The starting design is an 86-residue helical minibinder against the pyridoxal phosphate homeostasis protein from Armatimonadota. Its second helix lies across strands and loops of the target, with the other helices adding contacts around it. None of these binders has been made or assayed; all structures and binding effects are computed.

Target sequence: MDKPPVDIRANIENVRERIAKAAERAGRDPSEILLVGATKQVPVERIREAIACGLTDFGENYVQEAIPKIEQIGPGVRWHFIGSLQRNKAKHVVGRFCLVHSVDSLELGAELGRRASAAGLVIPVLVEVNVGGESTKSGVPPEEALELIEKLRSVQGISVSGLMGIPPPTADPEQARPYFRTLKSLFDQLDNECRQYLSMGMSADFEQAIEEGANLVRIGTSIFGPRTR

Starting binder sequence: MTQLELYERFKEFLREKGYDPRDYNALIYETIPFTVRVAKYEGIDDYLEIAKKYAKLEYSGKRAEVLLEFGKFVKEKGLENFNKNQ

Here is the predicted structure of the unmutated complex.
Amino acid sequence: MDKPPVDIRANIENVRERIAKAAERAGRDPSEILLVGATKQVPVERIREAIACGLTDFGENYVQEAIPKIEQIGPGVRWHFIGSLQRNKAKHVVGRFCLVHSVDSLELGAELGRRASAAGLVIPVLVEVNVGGESTKSGVPPEEALELIEKLRSVQGISVSGLMGIPPPTADPEQARPYFRTLKSLFDQLDNECRQYLSMGMSADFEQAIEEGANLVRIGTSIFGPRTR
Amino acid sequence: MTQLELYERFKEFLREKGYDPRDYNALIYETIPFTVRVAKYEGIDDYLEIAKKYAKLEYSGKRAEVLLEFGKFVKEKGLENFNKNQ
């Protein structure tokens, strides 16, 4: 027997309830948490179902995949770029994405700023922190994050708006908490204008991330089901 | 109206109401441009109705209040041209 179809409405309702309970356990207002639906390898029709269920924010990892989706769906939702971004792709991101979570170098920030300024825009960015220290992963080391932010604040055309991080994989989501605390500690050191978004927490660990201070969570499989390709 | 002009008009609104624009970067660079684009695309002349819809999605209650206050200001002052014929 084939699996039943994914029930996106029920999944979004379940995720929102779990967000609310995690926020309440942490003494926070649930409305403080931005839910971003992670849509890599998700067809446009499933994204349209999520829109019909009230989801307004979607995260894409790859420019080539994202552009056709953005064009087909049209205005009315916000697109976040949450994957690793090569400098030569910055031209495709400006004007399409409302927030880039993955800035990890001055050079990338400067290219985004140059493209945004040329387009008459300012693009908000988050600095990605390699909180796990894995040498093969994106993001700056935690000890370099604040210095990078200060350099990026001088770049015209971008607005440094916070941090993003992805802990190493763990079997137990409680094991992600020390990484979330590291990110929260860095976030709390930011000036007000840069202390807007703390983007951390995904399907396996967003409840723990919220309890540790996340205000933006990136949820894929808990909404859209396992990727079927 | 250009996006740079929209940012500055909203920053001026913030200052007039006694807000520090540096606390509102998400509104300035994300929410206001987004809501203006939606109003234009959907042909909605009453920006306050768009502001009410999207205030529910704001990260903090204070930003939701400021978005609503801006929506009321736009309606009261007749500044709807920034969402028409753009």
């Amino acid at each position: 027997m084939d699996k039943p179809p994914v029930d996106i409405r029920a999944n979004i309702e379940n995720v929102r309830e779990r967000i609310a309970k995690a926020a309440e356990r942490a003494g926070r207002d649930p409305s403080e948490i931005l839910l971003v639906g992670a849509t890599k390898q998700v067809p446009v029709e499933r994204i349209r179902e999520a829109i019909a269920c009230g989801l307004t924010d979607f995260g894409e990892n790859y420019v080539q995949e994202a552009i056709p989706k953005i064009e087909q769906i049209g205005p009315g939702v916000r697109w976040h770029f949450i994957g690793s971004l090569q400098r030569n792709k910055a031209k495709h991101v400006v004007g399409r994405f409302c927030l880039v979570h993955s800035v990890d170098s001055l050079e990338l920030g400067a290219e985004l700023g140059r493209r945004a300024s040329a387009a008459g825009l300012v693009i908000p960015v988050l600095v990605e922190v390699n909180v796990g220290g894995e040498s093969t992963k994106s993001g700056v080391p935690p000890e370099e994050a604040l210095e990078l932010i200060e350099k990026l604040r001088s770049v015209q055309g971008i607005s440094v708006s916070g941090l993003m991080g992805i802990p190493p994989p763990t079997a137990d989501p409680e094991q992600a908490r020390p990484y979330f605390r590291t990110l929260k500690s860095l976030f709390d050191q930011l000036d007000n204008e840069c202390r807007q978004y703390l983007s951390m927490g995904m399907s396996a660990d967003f409840e723990q991330a919220i309890e540790e201070g996340a205000n933006l969570v990136r949820i894929g499989t808990s909404i859209f089901g396992p990727r079927t390709r | 109206m250009t996006q740079l002009e929209l940012y500055e008009r909203f920053k001026e609104f913030l200052r007039e109401k006694g807000y520090d624009p540096r606390d509102y970067n998400a509104l300035i660079y994300e929410t206001i441009p987004f809501t203006v684009r939606v109003a234009k695309y959907e042909g909605i002349d009453d920006y306050l109705e768009i502001a009410k819809k999207y205030a529910k999605l704001e990260y903090s209650g204070k930003r939701a209040e400021v978005l609503l206050e801006f929506g009321k200001f736009v309606k009261e002052k007749g500044l709807e041209n920034f969402n028409k014929n753009q």

Each mutant is built on and compared with the baseline, the best design so far. Swaps are always in the binder.

The first mutant has methionine in place of Tyr54, which grazes target Thr56 and Gly76 from helix 3. Carrying it, the design is predicted to bind far more weakly than the baseline. No reliable pose emerges, and the tyrosine's light contacts do not explain why.

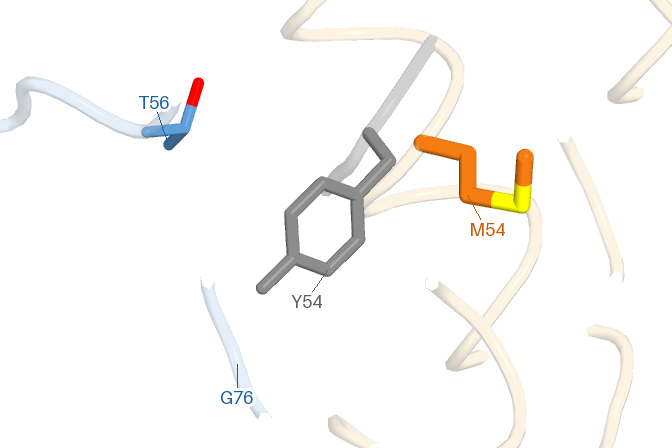
Methionine in place of Tyr54, overlaid on the baseline pose near target Thr56 and Gly76, with the old side chain gray, the new orange and target residues blue. These views use one predicted model apiece and draw its polar contacts as dashes; the discussion ignores those that don't recur across predictions.

Next come tryptophan in place of Tyr7 and aspartate in place of Glu30. Tyr7, on helix 1, rests on target Leu121 and Val122; Glu30, on helix 2, salt-bridges target Arg78 and hydrogen-bonds target Tyr197. The modelled interaction loses much of its strength against the baseline. Docking is uncertain; the larger ring may crowd its site, or the shorter acid may fall short of its partners.

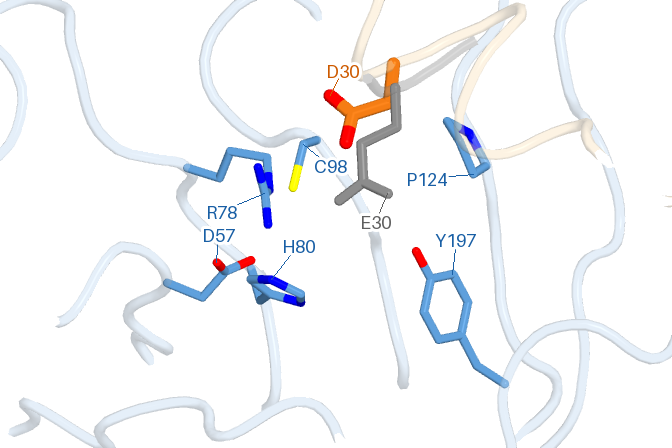
Aspartate in place of Glu30, with target Asp57, Arg78 and Tyr197.

Another mutant pairs tyrosine in place of Asn25 with phenylalanine in place of Tyr29, both on helix 2. Asn25 hydrogen-bonds the target's Ser159 and Glu193 backbone, while Tyr29 covers target Val122, Pro124 and Ser159. This binder is predicted to stick far worse than the baseline. It finds no settled position, possibly because a bulky ring cannot reproduce the asparagine's bonds, though neither swap is isolated.

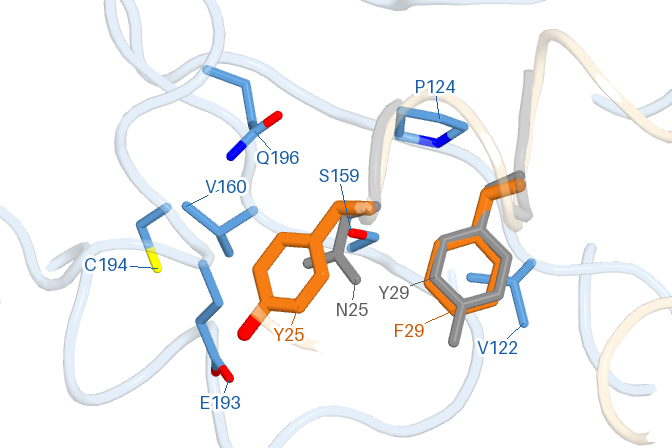
Tyrosine in place of Asn25 and phenylalanine in place of Tyr29, overlaid near target Val122, Ser159 and Glu193.

Arginine in place of Glu30 reverses a charge lying near both Arg78 and Asp57 of the target. With this swap, the binder is expected to bind about the same, and the baseline stays. Arg30 salt-bridges target Asp57 and hydrogen-bonds target His80 and Tyr197, but sits near target Arg78. Either long side chain apparently meets one attraction and one repulsion.

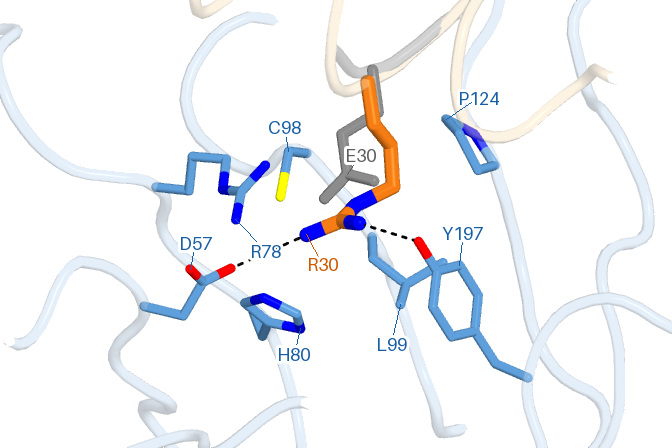
Arginine in place of Glu30, with target Asp57, Arg78, His80 and Tyr197.

Leucine in place of Tyr29 comes with valine in place of Arg37, changing helix 2 residues that lean on target Pro124 and Pro75 respectively. If these swaps go ahead, the baseline remains much the better predicted binder. No dependable complex forms, perhaps because the shorter side chains leave gaps.

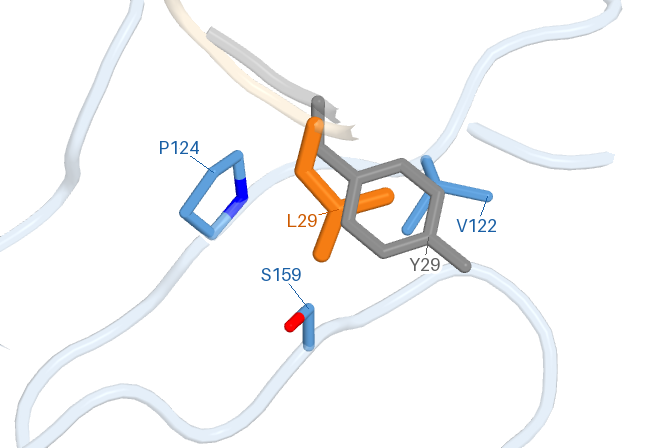
Leucine in place of Tyr29, overlaid near target Val122, Pro124 and Ser159.

Arginine in place of Glu30, the partner of target Arg78, returns alongside leucine in place of Arg63, which hydrogen-bonds target Gln196 from helix 4. Carrying both, the design is computed to be a far weaker binder. Its placement is unresolved. Since Arg30 alone is tolerated, losing the long, polar Arg63 is the likelier cause, at least in this pairing.

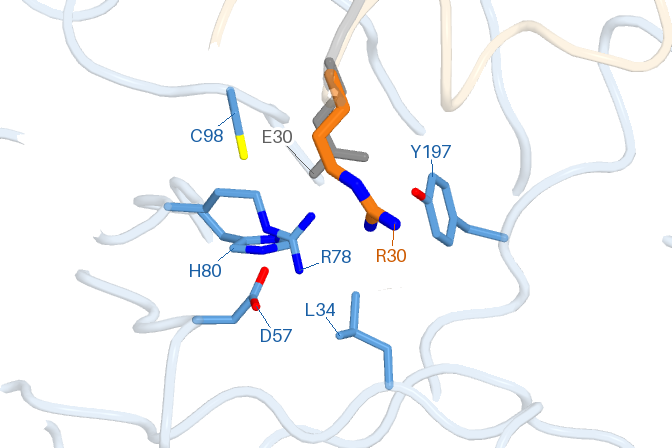
Arginine in place of Glu30, overlaid near target Leu34, Asp57 and Arg78.

Histidine in place of Gln3 alters a helix 1 contact with target Leu121. The predicted interaction weakens greatly against the baseline. There is no trustworthy pose, and so modest a contact does not account for the loss.

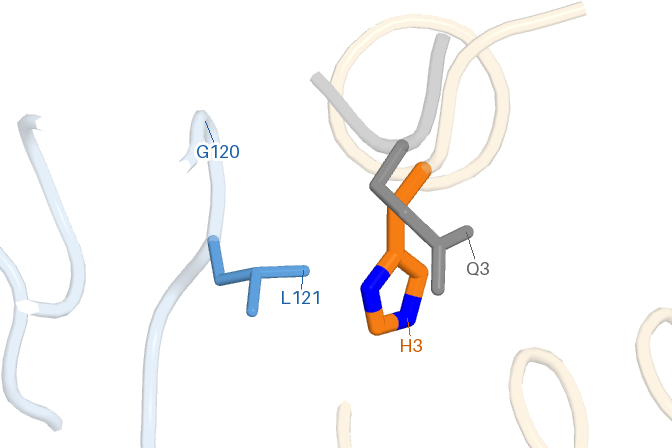
Histidine in place of Gln3, with target Gly120 and Leu121.

The next mutant has methionine in place of Arg22, which brushes target Asn192, Glu193 and Gln196 from helix 2, and phenylalanine in place of Tyr29, over target Pro124. It is predicted to stick worse than the baseline. Met22 settles against target Asn192 and Glu193, and Phe29 keeps the tyrosine's contacts, but helix 1 loses its hold on the target's Gly120, Leu121 and Val122 backbone. That loss may outweigh gains elsewhere.

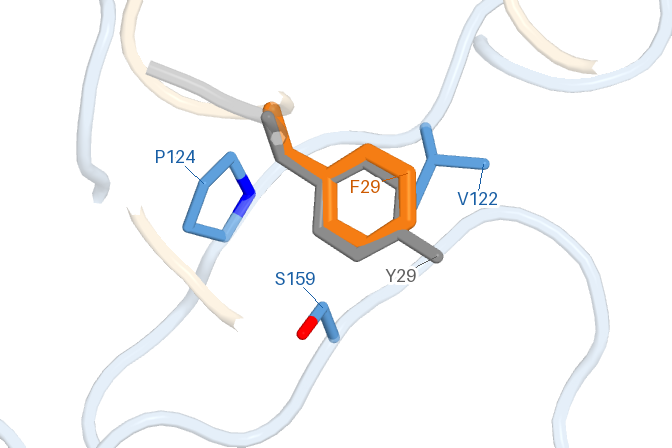
Phenylalanine in place of Tyr29, with target Val122, Pro124 and Ser159.

Lysine in place of Phe34 replaces a helix 2 ring lying on target Gly76, Val77 and Arg78. With lysine there, the design is expected to bind far worse. No clear binding mode appears, plausibly because a flat packing surface gives way to a positive charge beside target Arg78.

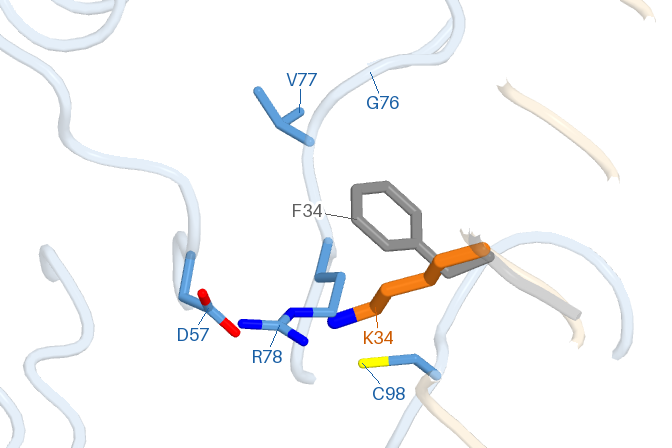
Lysine in place of Phe34, overlaid near target Gly76, Val77 and Arg78.

Another mutant puts arginine in place of both Tyr59, a loop residue touching target Glu32, and Gly61, on helix 4 without a lasting target contact. With these swaps, the baseline is outperformed in predicted binding, and both are carried forward. Arg59 stretches across target Ser31, Glu32, Ile33, Leu34 and Tyr197, while Arg61 finds no steady partner and binder Asn25 loses its bond to target Ser159. Arg59's broader reach may help, but the two effects cannot be separated.

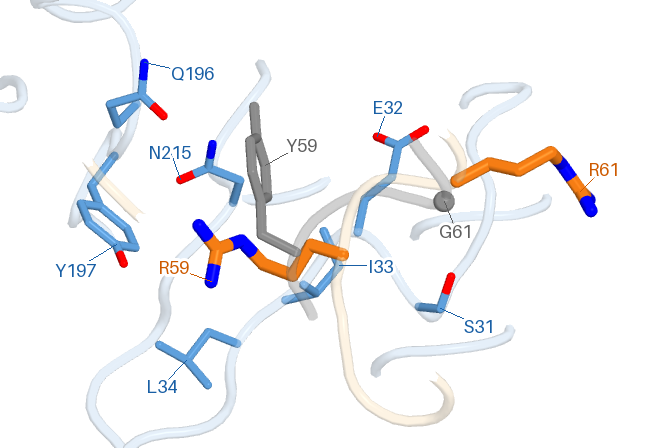
Arginine in place of Tyr59 and Gly61, with target Ser31, Glu32, Leu34 and Tyr197.

On this new baseline, leucine in place of Asn25 replaces an amide bonded to the backbone of target Glu193. Carrying it, the binder is predicted to be far weaker. Leu25 still touches that residue but cannot hydrogen-bond to it, suggesting that a greasy side chain suits this polar spot poorly.

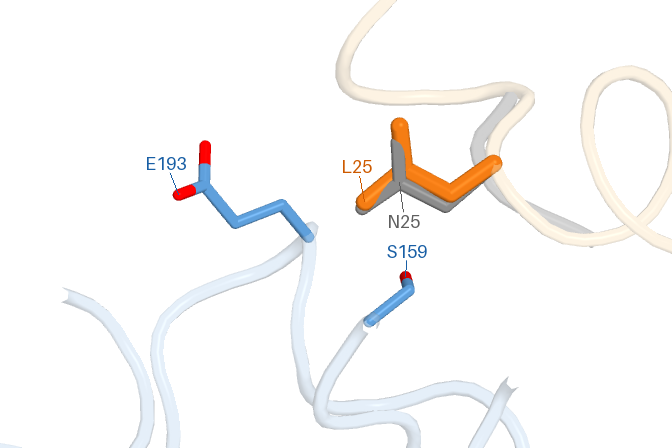
Leucine in place of Asn25, with target Ser159 and Glu193.

Valine in place of Arg22, now resting on target Glu193, accompanies isoleucine in place of Val38, which skims target Gly76 from helix 2. The modelled interaction loses a great deal of strength. No convincing pose remains; valine may lack reach and favor the helix less, or isoleucine may crowd the target loop.

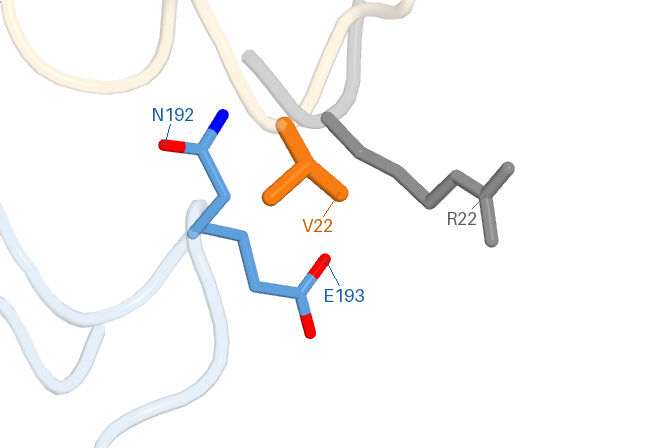
Valine in place of Arg22, overlaid near target Asn192 and Glu193.

Tyrosine in place of Phe34 adds a hydroxyl to the ring over target Gly76, Val77 and Arg78. The binder bearing it is predicted to stick far worse. It docks differently, with Tyr34 against target Arg78, Phe97 and Cys98 and hydrogen-bonded to the backbone of target Trp79 and Arg96. The original site probably cannot accommodate the hydroxyl.

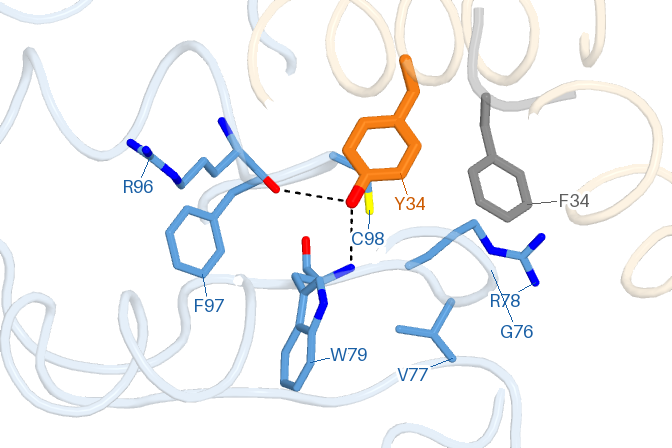
Tyrosine in place of Phe34, with target Arg78, Trp79, Arg96 and Phe97.

Serine in place of Asp23 changes a helix 2 residue that hydrogen-bonds target Asn192. With serine there, the design is expected to bind far better, and it becomes the baseline. Ser23 keeps the bond, and binder Ala26, Pro33 and Tyr54 gain packing against target Pro124, Leu121 and Gly76 respectively. Binder Gln3 loses its contact, and Tyr7 and Asn25 their bonds to the target backbone. A smaller, neutral residue near the target's acidic Glu193 may let helix 2 seat more snugly.

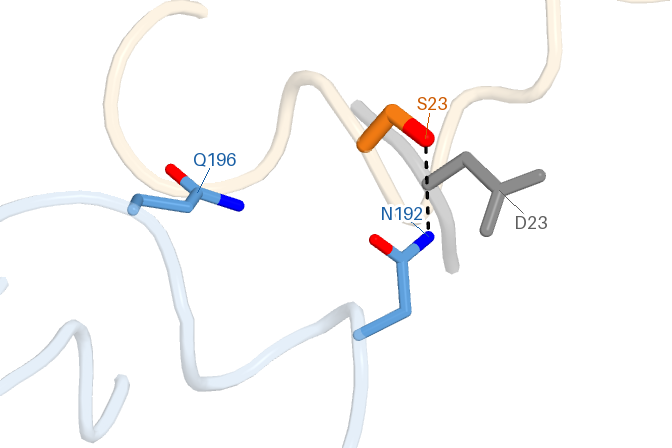
Serine in place of Asp23, with target Asn192 and Gln196.

Histidine in place of Phe34 changes the ring covering target Gly76, Val77 and Arg78. If this swap goes ahead, the baseline is by far the better predicted binder. The mutant has no well-defined pose, probably because its smaller, polar ring packs less well.

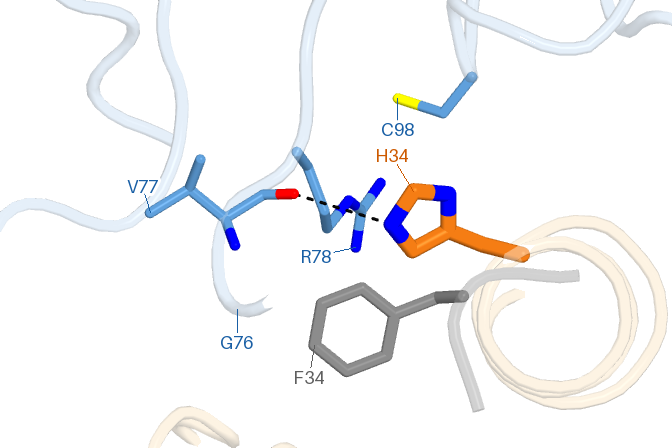
Histidine in place of Phe34, with target Gly76, Val77 and Arg78.

The best design overall carries serine in place of Asp23 and arginine in place of Tyr59 and Gly61. Its interface is confidently modelled, and it is predicted to bind far better than the start.

Final binder sequence: MTQLELYERFKEFLREKGYDPRSYNALIYETIPFTVRVAKYEGIDDYLEIAKKYAKLERSRKRAEVLLEFGKFVKEKGLENFNKNQ

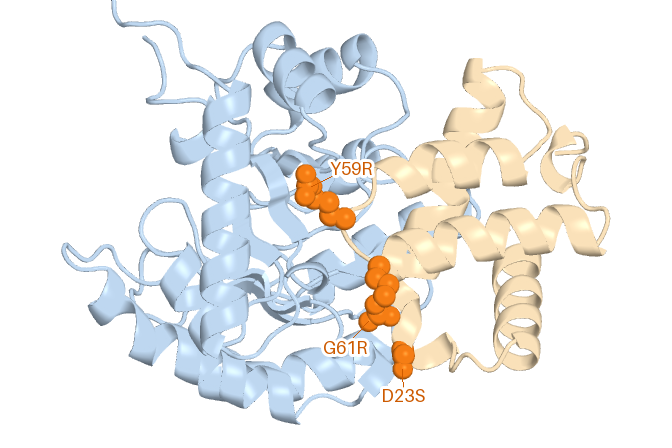
The final complex, with the target pale blue, the binder pale orange and the changed side chains as orange spheres.

The predictions favor a binder that lays helix 2 closely along this target, with phenylalanine at position 34 over target Gly76 to Arg78, an aromatic ring at 29 over target Val122 and Pro124, small, neutral serine at 23 beside target Asn192, and polar asparagine at 25. Position 30 accepts glutamate or arginine, both long enough to hydrogen-bond target Tyr197.

Around that helix, they favor keeping binder Tyr7 on target Leu121 and Val122, Tyr54 on target Gly76, and Arg63, which ends up salt-bridged to target Asp57. Arginines at 59 and 61 are favored as a pair, though Arg59 finishes beside the target's like-charged Arg16, leaving the reason uncertain. They disfavor polar or charged groups at 34, hydrophobic bulk at 25, methionine at 54 and histidine at 3.